Student: The target is a bacterial DUF952 domain-containing protein.

Target sequence: MIYHDTSAAEWKAAQEKGQYEAASLPLEGFIHASADARQTEGVLQRYFAGQPNLVKLHIDESKLTHELKWELAPSVNEEFPHIYGPINLDAVVKVEPV

Starting nanobody sequence: QVQLVESGGALVQPGGSLRLSCAASGFTFSLFSFRWYRQAPGKEREWVAYIDYFGGTTSYEDSVKGRFTISRDDARNTVYLQMNSLKPEDTAVYYCAKMSLSYEDGDPDSWGQGTQVTVSS

Folding the sequences together gives this model.
């Protein structure tokens, strides 16, 4: 199980579109995700501090249709999961308000 | 080259209003979220307002809620900060900042040079 924080509005748009795409995808080629609650909380505190209307996507990695790579984030010296393509909606098994 | 250029800073009286602009170039504006920061003399730079790239969701530091409004115009590649009911405590250099797409680090990846706002009676 891996996790992705995003806005409720962006998640709603993904449901209408049929797949989830983050802004990083066209520029970096992958979507940033988190391995566990500790990494997720770190992202919330560092990147999303003070932002309302967030959701946490619970992603079953076995259902992903694109490659998952674990890559070092040098700024925090930890490996993070990166999804190299859009997230198919059936891989999202839970949507949790933040 | 990524550029962020702030403008609109001025000297105003308490209770006054200002609108700051941040003109952006050198990147795909619509894919990025932005923040305004400010730095008062002798203090650390602090976050003031945020606007998300998707749907324009905003958030504010508590001391400016209800007085400041961040907005964006993706057609003109510009971020705005409308500041109303200004107080002497709002005196600072205001910086526009472009957020990274890398969620892991949380720091802005680009900054403007700043615009001075002075609120003085």
């Amino acid at each position: 199980m891996i996790y992705h924080d995003t806005s409720a509005a962006e998640w709603k748009a993904a449901q209408e579109k049929g797949q989830y795409e983050a802004a990083s995808l066209p520029l970096e080629g992958f979507i940033h995700a988190s391995a566990d609650a500790r990494q997720t909380e770190g992202v919330l505190q560092r990147y999303f501090a003070g932002q309302p209307n967030l959701v946490k996507l619970h992603i079953d990695e076995s259902k992903l249709t694109h490659e998952l790579k674990w890559e070092l984030a040098p700024s925090v010296n930890e490996e993070f999961p990166h999804i190299y393509g859009p997230i198919n909606l059936d891989a999202v098994v839970k949507v949790e308000p933040v | 080259q990524v550029q962020l250029v702030e403008s609109g800073g001025a000297l105003v009286q308490p209770g006054g209003s200002l609108r700051l602009s941040c003109a952006a170039s050198g990147f795909t504006f619509s894919l990025f979220s932005f923040r305004w920061y400010r730095q008062a003399p002798g203090k650390e730079r602090e976050w003031v307002a945020y606007i998300d790239y998707f749907g324009g969701t905003t958030s504010y530091e508590d001391s400016v809620k209800g007085r400041f409004t961040i907005s964006r115009d993706d057609a003109r590649n510009t971020v705005y900060l409308q500041m109303n009911s200004l107080k002497p405590e709002d005196t600072a250099v205001y910086y526009c900042a472009k957020m990274s797409l890398s969620y892991e680090d949380g720091d802005p990846d680009s900054w403007g040079q700043g615009t001075q706002v002075t609120v003085s009676s």

Tutor: Every structure and binding outcome we discuss is a computed prediction, and none has been measured.

Student: Numbering each chain sequentially, the first candidate has L31Y in the binder's CDR1. What happens?

Tutor: Predicted binding is about the same, so the parent sequence keeps leucine. The binder's Leu31 rests against target Ala23 and Leu27, while tyrosine lies against Pro26 and Leu27. The ring seems to trade one nonpolar contact for a comparable one on this helical surface.

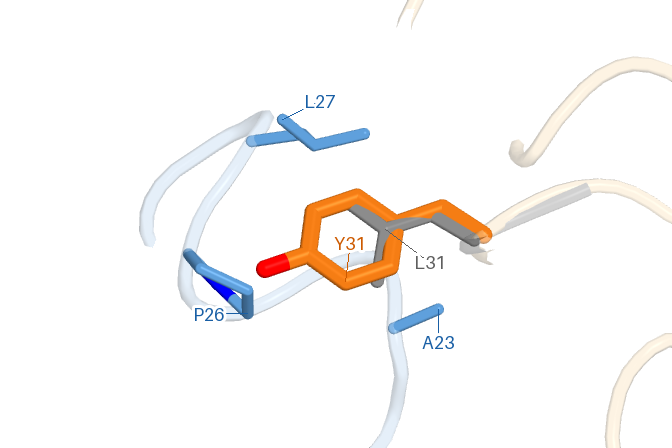
L31Y beside target Ala23, Pro26 and Leu27, with the old side chain gray, the new one orange and target residues blue. The close-ups each come from a single predicted structure, whose polar contacts are dashed; only those that persist from model to model count as bonds in the text.

Student: What about E104Y, in CDR3?

Tutor: That edit is predicted to diminish binding. The binder's Glu104 hydrogen-bonds to target His32 and His82, touches Ala73 and Phe80, and uses its backbone to bond with Arg46. With tyrosine, the binder cannot be placed reliably. A bulky, neutral ring is probably a poor substitute for a carboxylate that can accept hydrogen bonds from the histidines.

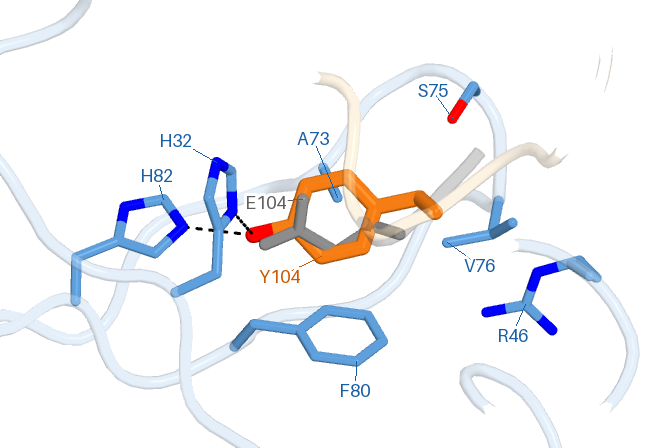
E104Y with target His32, Arg46, Phe80 and His82.

Student: And F54Y, in CDR2?

Tutor: The calculation disfavors it. The binder's Phe54 lies against Ala9, Glu10 and Ala13 of a target helix, and the tyrosine version has no dependable binding arrangement. Only a hydroxyl is added, so I infer that this alanine-rich patch lacks either the room or a suitable partner for it.

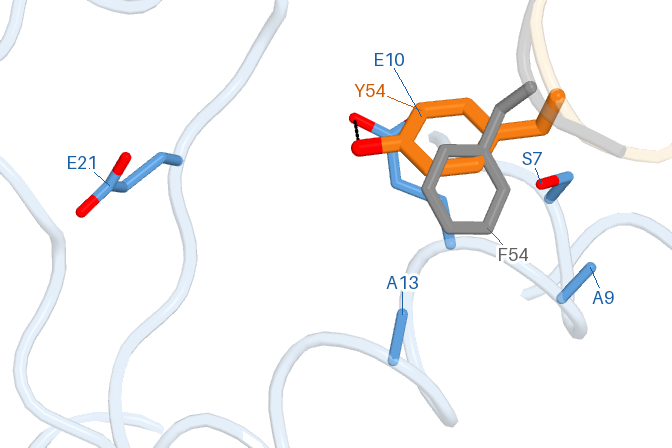
F54Y near target Ala9, Glu10 and Ala13.

Student: Suppose F54Y comes together with L101G, E104S and G106S.

Tutor: Predicted binding is far weaker, and the complex becomes uncertain. Besides altering the binder's Phe54 and Glu104, this strips away its Leu101 side chain, which nestles against target Ala23, Ser24 and Leu27. Binder Gly106 only grazes target Arg46 and Tyr47. Several contacts are at risk together, so no single edit can take the blame.

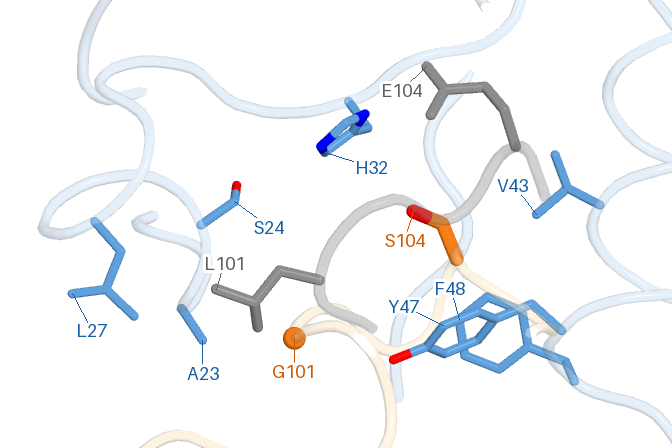
E104S and L101G laid onto the parent's pose, near target Ala23, Leu27, His32 and Tyr47.

Student: How does F54V fare on its own?

Tutor: It is strongly disfavored by the calculation, with no trustworthy placement of the binder. Valine is nonpolar, but short and branched, and probably cannot cover target Ala9, Glu10 and Ala13 as a flat ring does. Taken with tyrosine, this suggests that the patch needs both phenylalanine's reach and its nonpolar tip.

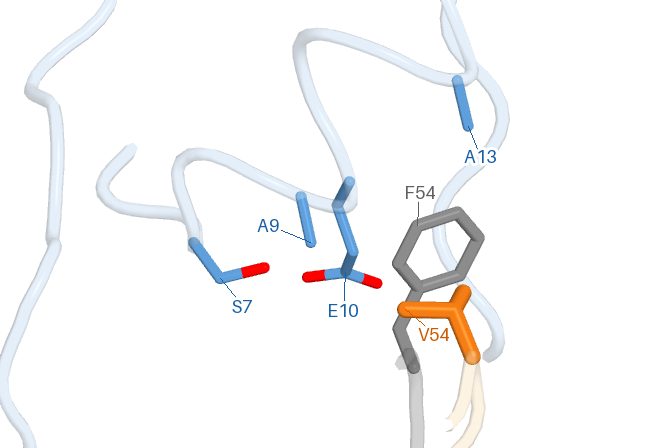
F54V beside target Ser7, Ala9, Glu10 and Ala13.

Student: Back in CDR3, what does D105P do?

Tutor: It is predicted to diminish binding sharply. The binder's Asp105 only brushes target Arg46 and Ser75, and the proline candidate yields no reliable complex, so contacts do not explain the loss. Proline restricts the backbone and might distort the loop beside binder Glu104.

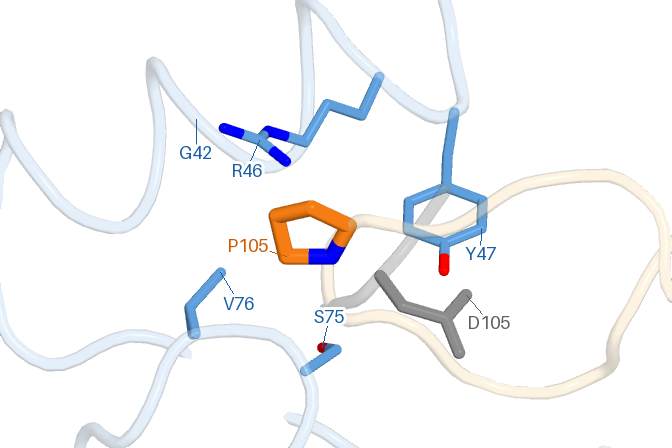
D105P with target Arg46, Tyr47, Ser75 and Val76.

Student: The next candidate combines L31Y, Y103P, G106K and P108F.

Tutor: Predicted binding is stronger, and this becomes the parent sequence. The binder's Tyr103 touches target His4, His32, Val43, Tyr47 and Phe48, whereas the smaller proline keeps His32 and Tyr47. Binder Tyr31 again meets target Pro26 and Leu27, Lys106 skims target Tyr47, and position 108 has no lasting contact before or after.

Elsewhere, binder Arg35 gains a hydrogen bond to the backbone of target Ala49, while binder Trp47 and Tyr53 settle against target Gly50 and Glu10, respectively. A reshaped CDR3 may seat the whole binder better, but the credit belongs to the set.

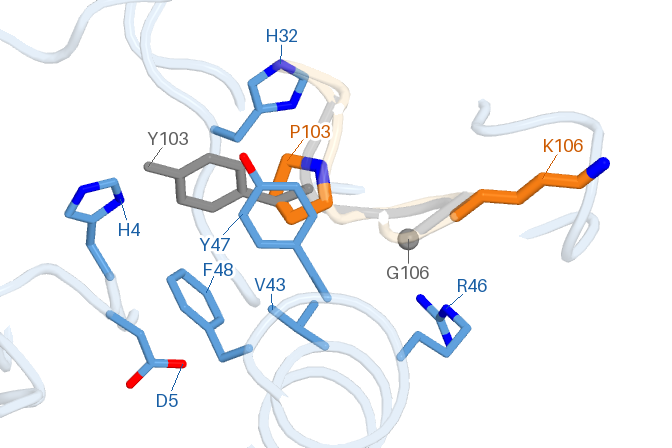
Y103P and G106K near target His32, Val43, Arg46 and Tyr47.

Student: From that parent, what about Y31L, M99V, P103S and E104T?

Tutor: The calculation heavily disfavors them and gives no convincing pose. The binder's Met99 and Pro103 both lean on target Tyr47, and its Glu104 bonds to target His32 and His82. Shortening the methionine and glutamate while freeing the proline's backbone may undo that cluster. Position 31 is a less likely cause, since leucine and tyrosine fare alike in the starting design.

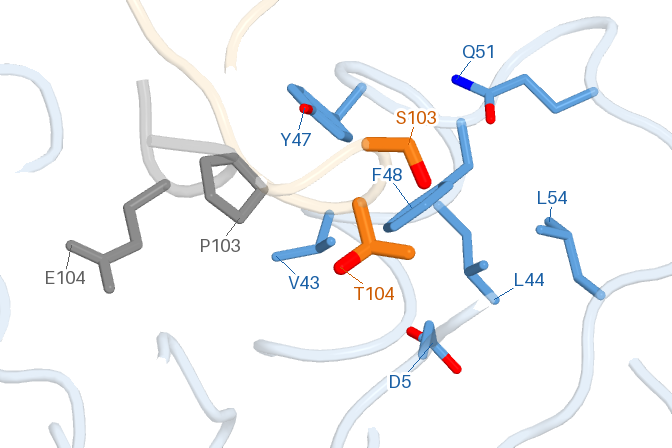
E104T and P103S superimposed on the parent's pose, with target Val43, Tyr47 and Phe48.

Student: And R35L, Y53L, E104F and D105Q together?

Tutor: Predicted binding is much weaker, with the binder's position unresolved. In the parent, binder Arg35 hydrogen-bonds to the backbone of target Tyr47 and Ala49, Tyr53 to target Glu10, Glu104 to the target histidines, and Asp105 to target Ser75. Leucine and phenylalanine side chains cannot make such bonds, which plausibly explains the loss without singling out one edit.

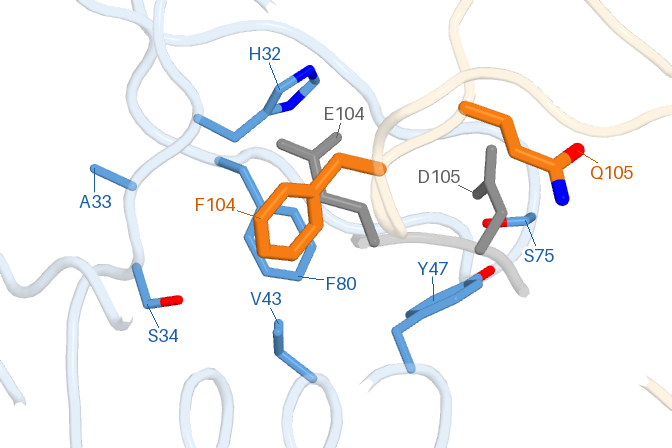
E104F and D105Q near target His32, Tyr47, Ser75 and Phe80.

Student: What if CDR1 and CDR2 take Y31S, F32L, Y50A and F54R?

Tutor: That set is predicted to diminish binding greatly, and no firm pose emerges. Each edit removes an aromatic ring: binder Tyr31 and Phe32 cover target Leu27, Tyr50 hydrogen-bonds to target Gln51, and Phe54 covers the target helix around Ala13. Arginine could in principle pair with target Glu10, but any such benefit fails to rescue the combination.

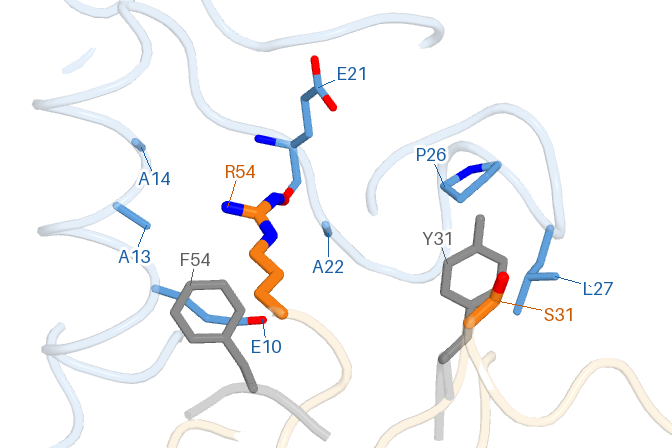
F54R and Y31S with target Glu10, Ala13, Pro26 and Leu27.

Student: What does E104T do alone?

Tutor: Predicted binding is far weaker. Threonine touches target Ala73 and Phe80 and makes a backbone hydrogen bond to Ser75, but glutamate's bonds to His32, His82 and Arg46 are gone. The binder's Arg35 and Met99 also lose their hold on target Tyr47. Threonine appears too short to reach the histidines, and the disturbance seems to spread.

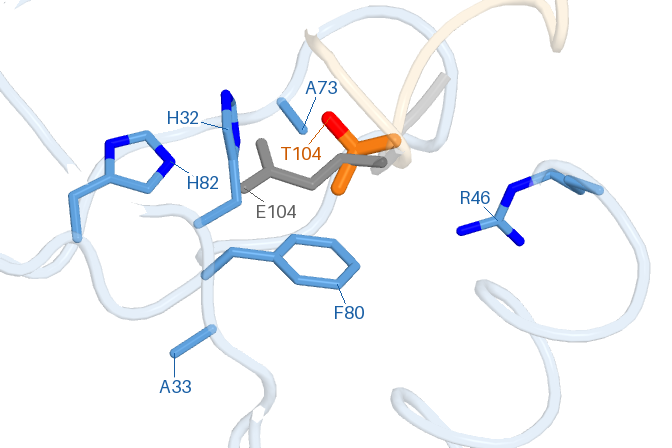
E104T among target His32, Ala73, Phe80 and His82.

Student: How about D109L, toward the end of CDR3?

Tutor: It is predicted to boost binding greatly and joins the parent sequence. Neither aspartate nor leucine makes a persistent target contact here, so the effect looks indirect. Binder Lys106 now rests on target Ser75 and bonds to it through its own backbone, while binder Phe108 meets target Arg46.

In exchange, binder Trp47 leaves target Gly50, and binder Tyr53 and Asp105 lose hydrogen bonds to target Ala23 and Ser75, respectively. Replacing a charge with a nonpolar group may help CDR3 settle, though the contacts alone do not account for so large a gain.

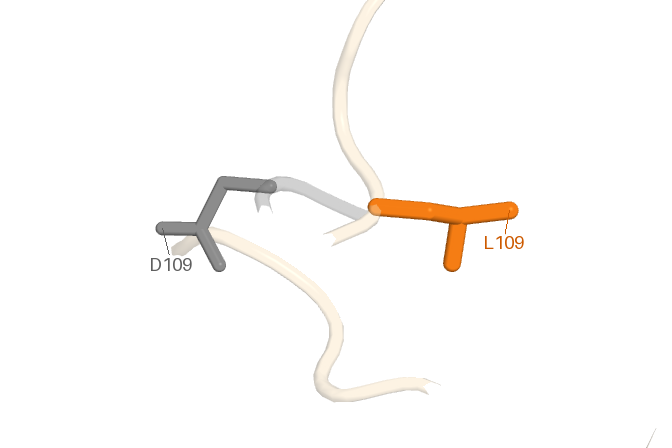
D109L in the binder, with no target residue near enough to be drawn.

Student: Next come F54Y, M99P, E104T and K106D.

Tutor: This candidate is strongly disfavored by the calculation, and its pose is uncertain. F54Y and E104T are each unfavorable alone in earlier parents. In addition, proline replaces the binder's Met99 against target Tyr47, and aspartate reverses the charge of Lys106, which lies along target Ser75 and Val76. Their shares of the loss cannot be separated.

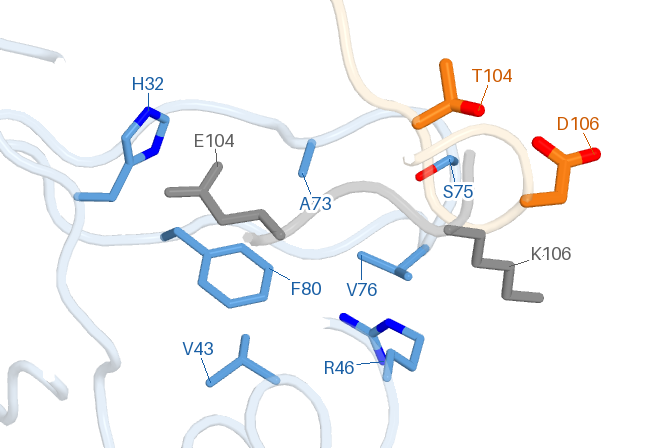
E104T and K106D overlaid on the parent's pose, near target His32, Arg46, Ser75 and Val76.

Student: What happens with S59G, in CDR2?

Tutor: Predicted binding is weaker. The binder's Ser59 hydrogen-bonds to the backbone of target Gly50 and touches Pro52, while glycine maintains neither contact. Binder Thr57 also comes off Pro52, although Tyr53 regains its bond to the backbone of target Ala23. The small hydroxyl side chain probably helps fasten CDR2 to the target's Gly50 loop.

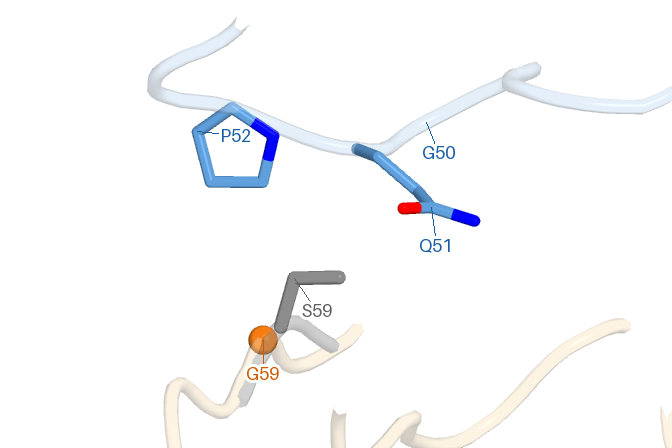
S59G beside target Gly50, Gln51 and Pro52.

Student: And E104T, now that the parent carries Leu109?

Tutor: The calculation disfavors it here too, though less severely. Threonine again touches target Ala73 and Phe80 without bonding to His32 or His82. This time binder Asp105 picks up a backbone hydrogen bond to target Arg46, and the contacts with target Tyr47 survive, which may cushion the loss.

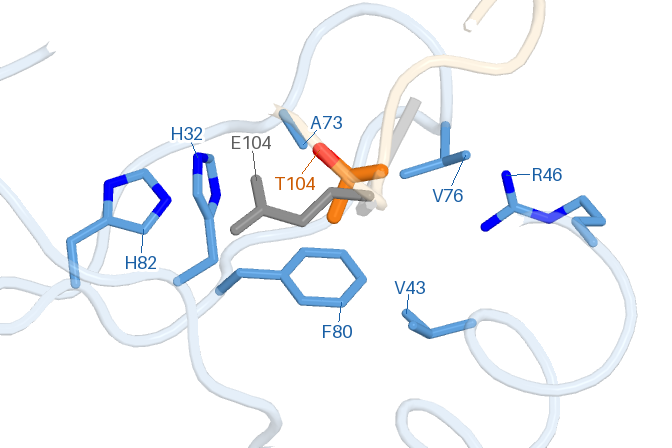
E104T with target His32, Arg46, Ala73, Phe80 and His82.

Student: What about F32Y, Y50D, D105W and F108Y?

Tutor: Together they are predicted to diminish binding markedly. Yet binder Tyr32 still touches target Leu27, and Asp50 still bonds to target Gln51. Binder Trp105 lies against target Pro74 and Ser75, Tyr108 adds a hydrogen bond to the backbone of target Arg46, and Ser102 gains one to target Glu28.

Against that, binder Arg35 loses its bond to target Ala49, and Thr57 leaves target Pro52. These shifts do not readily explain so large a drop, and they show that new contacts need not mean stronger predicted binding.

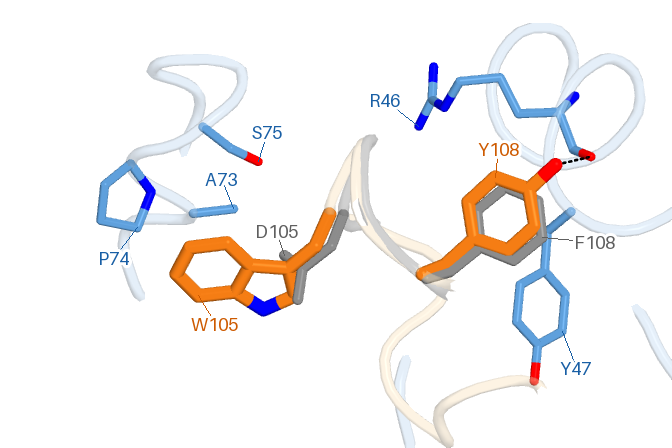
F108Y and D105W near target Arg46, Tyr47, Pro74 and Ser75.

Student: How does Y31F compare with the parent?

Tutor: Predicted binding is essentially unchanged, so tyrosine stays. In this parent, binder Tyr31 covers target Ala23, Pro26 and Leu27, and phenylalanine keeps Ala23 and Leu27. The hydroxyl seems dispensable, consistent with a site that accepts several sizable, mostly nonpolar side chains.

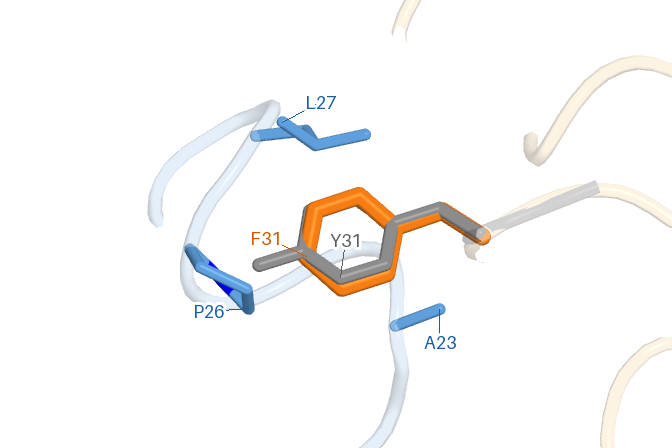
Y31F beside target Ala23, Pro26 and Leu27.

Student: Which candidate is best overall?

Tutor: The one carrying L31Y, Y103P, G106K, P108F and D109L. Its predicted binding is far stronger than the starting design's, and its interface is modelled with confidence.

Final sequence: QVQLVESGGALVQPGGSLRLSCAASGFTFSYFSFRWYRQAPGKEREWVAYIDYFGGTTSYEDSVKGRFTISRDDARNTVYLQMNSLKPEDTAVYYCAKMSLSPEDKDFLSWGQGTQVTVSS

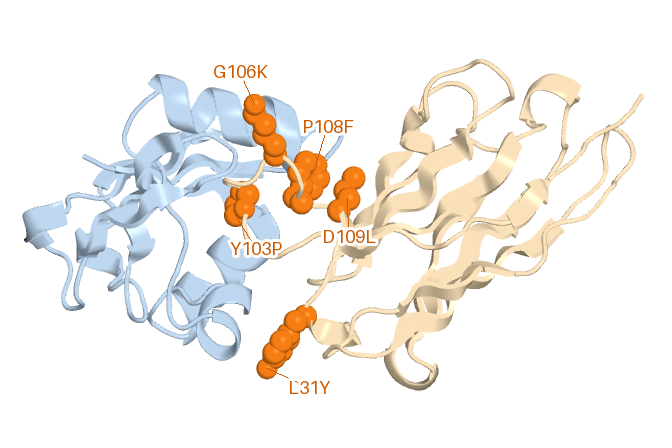
The whole final complex, with the target pale blue, the binder pale orange and side chains that differ from the start as orange spheres.

Student: So what does this target want from a binder?

Tutor: The predictions most clearly favor glutamate at binder position 104, reaching target His32 and His82, and phenylalanine at 54, covering target Ala9, Glu10 and Ala13. They also favor serine over glycine at 59, where it bonds to the backbone of target Gly50.

The modelled interface further relies on nonpolar cover: binder Tyr31, Phe32 and Leu101 around target Leu27, and binder Met99, Pro103 and Phe108 around target Tyr47. The binder's Arg35, Tyr50 and Tyr53 supply hydrogen bonds. Of these positions, only 31 is edited alone, and it tolerates leucine, tyrosine or phenylalanine. In CDR3, the calculations favor the set containing Pro103, Lys106 and Phe108, followed by leucine at 109, even though that leucine has no steady partner on the target.

They argue against tyrosine or threonine at binder position 104, tyrosine or valine at 54, proline at 105, and removing several aromatic or hydrogen-bonding side chains at once.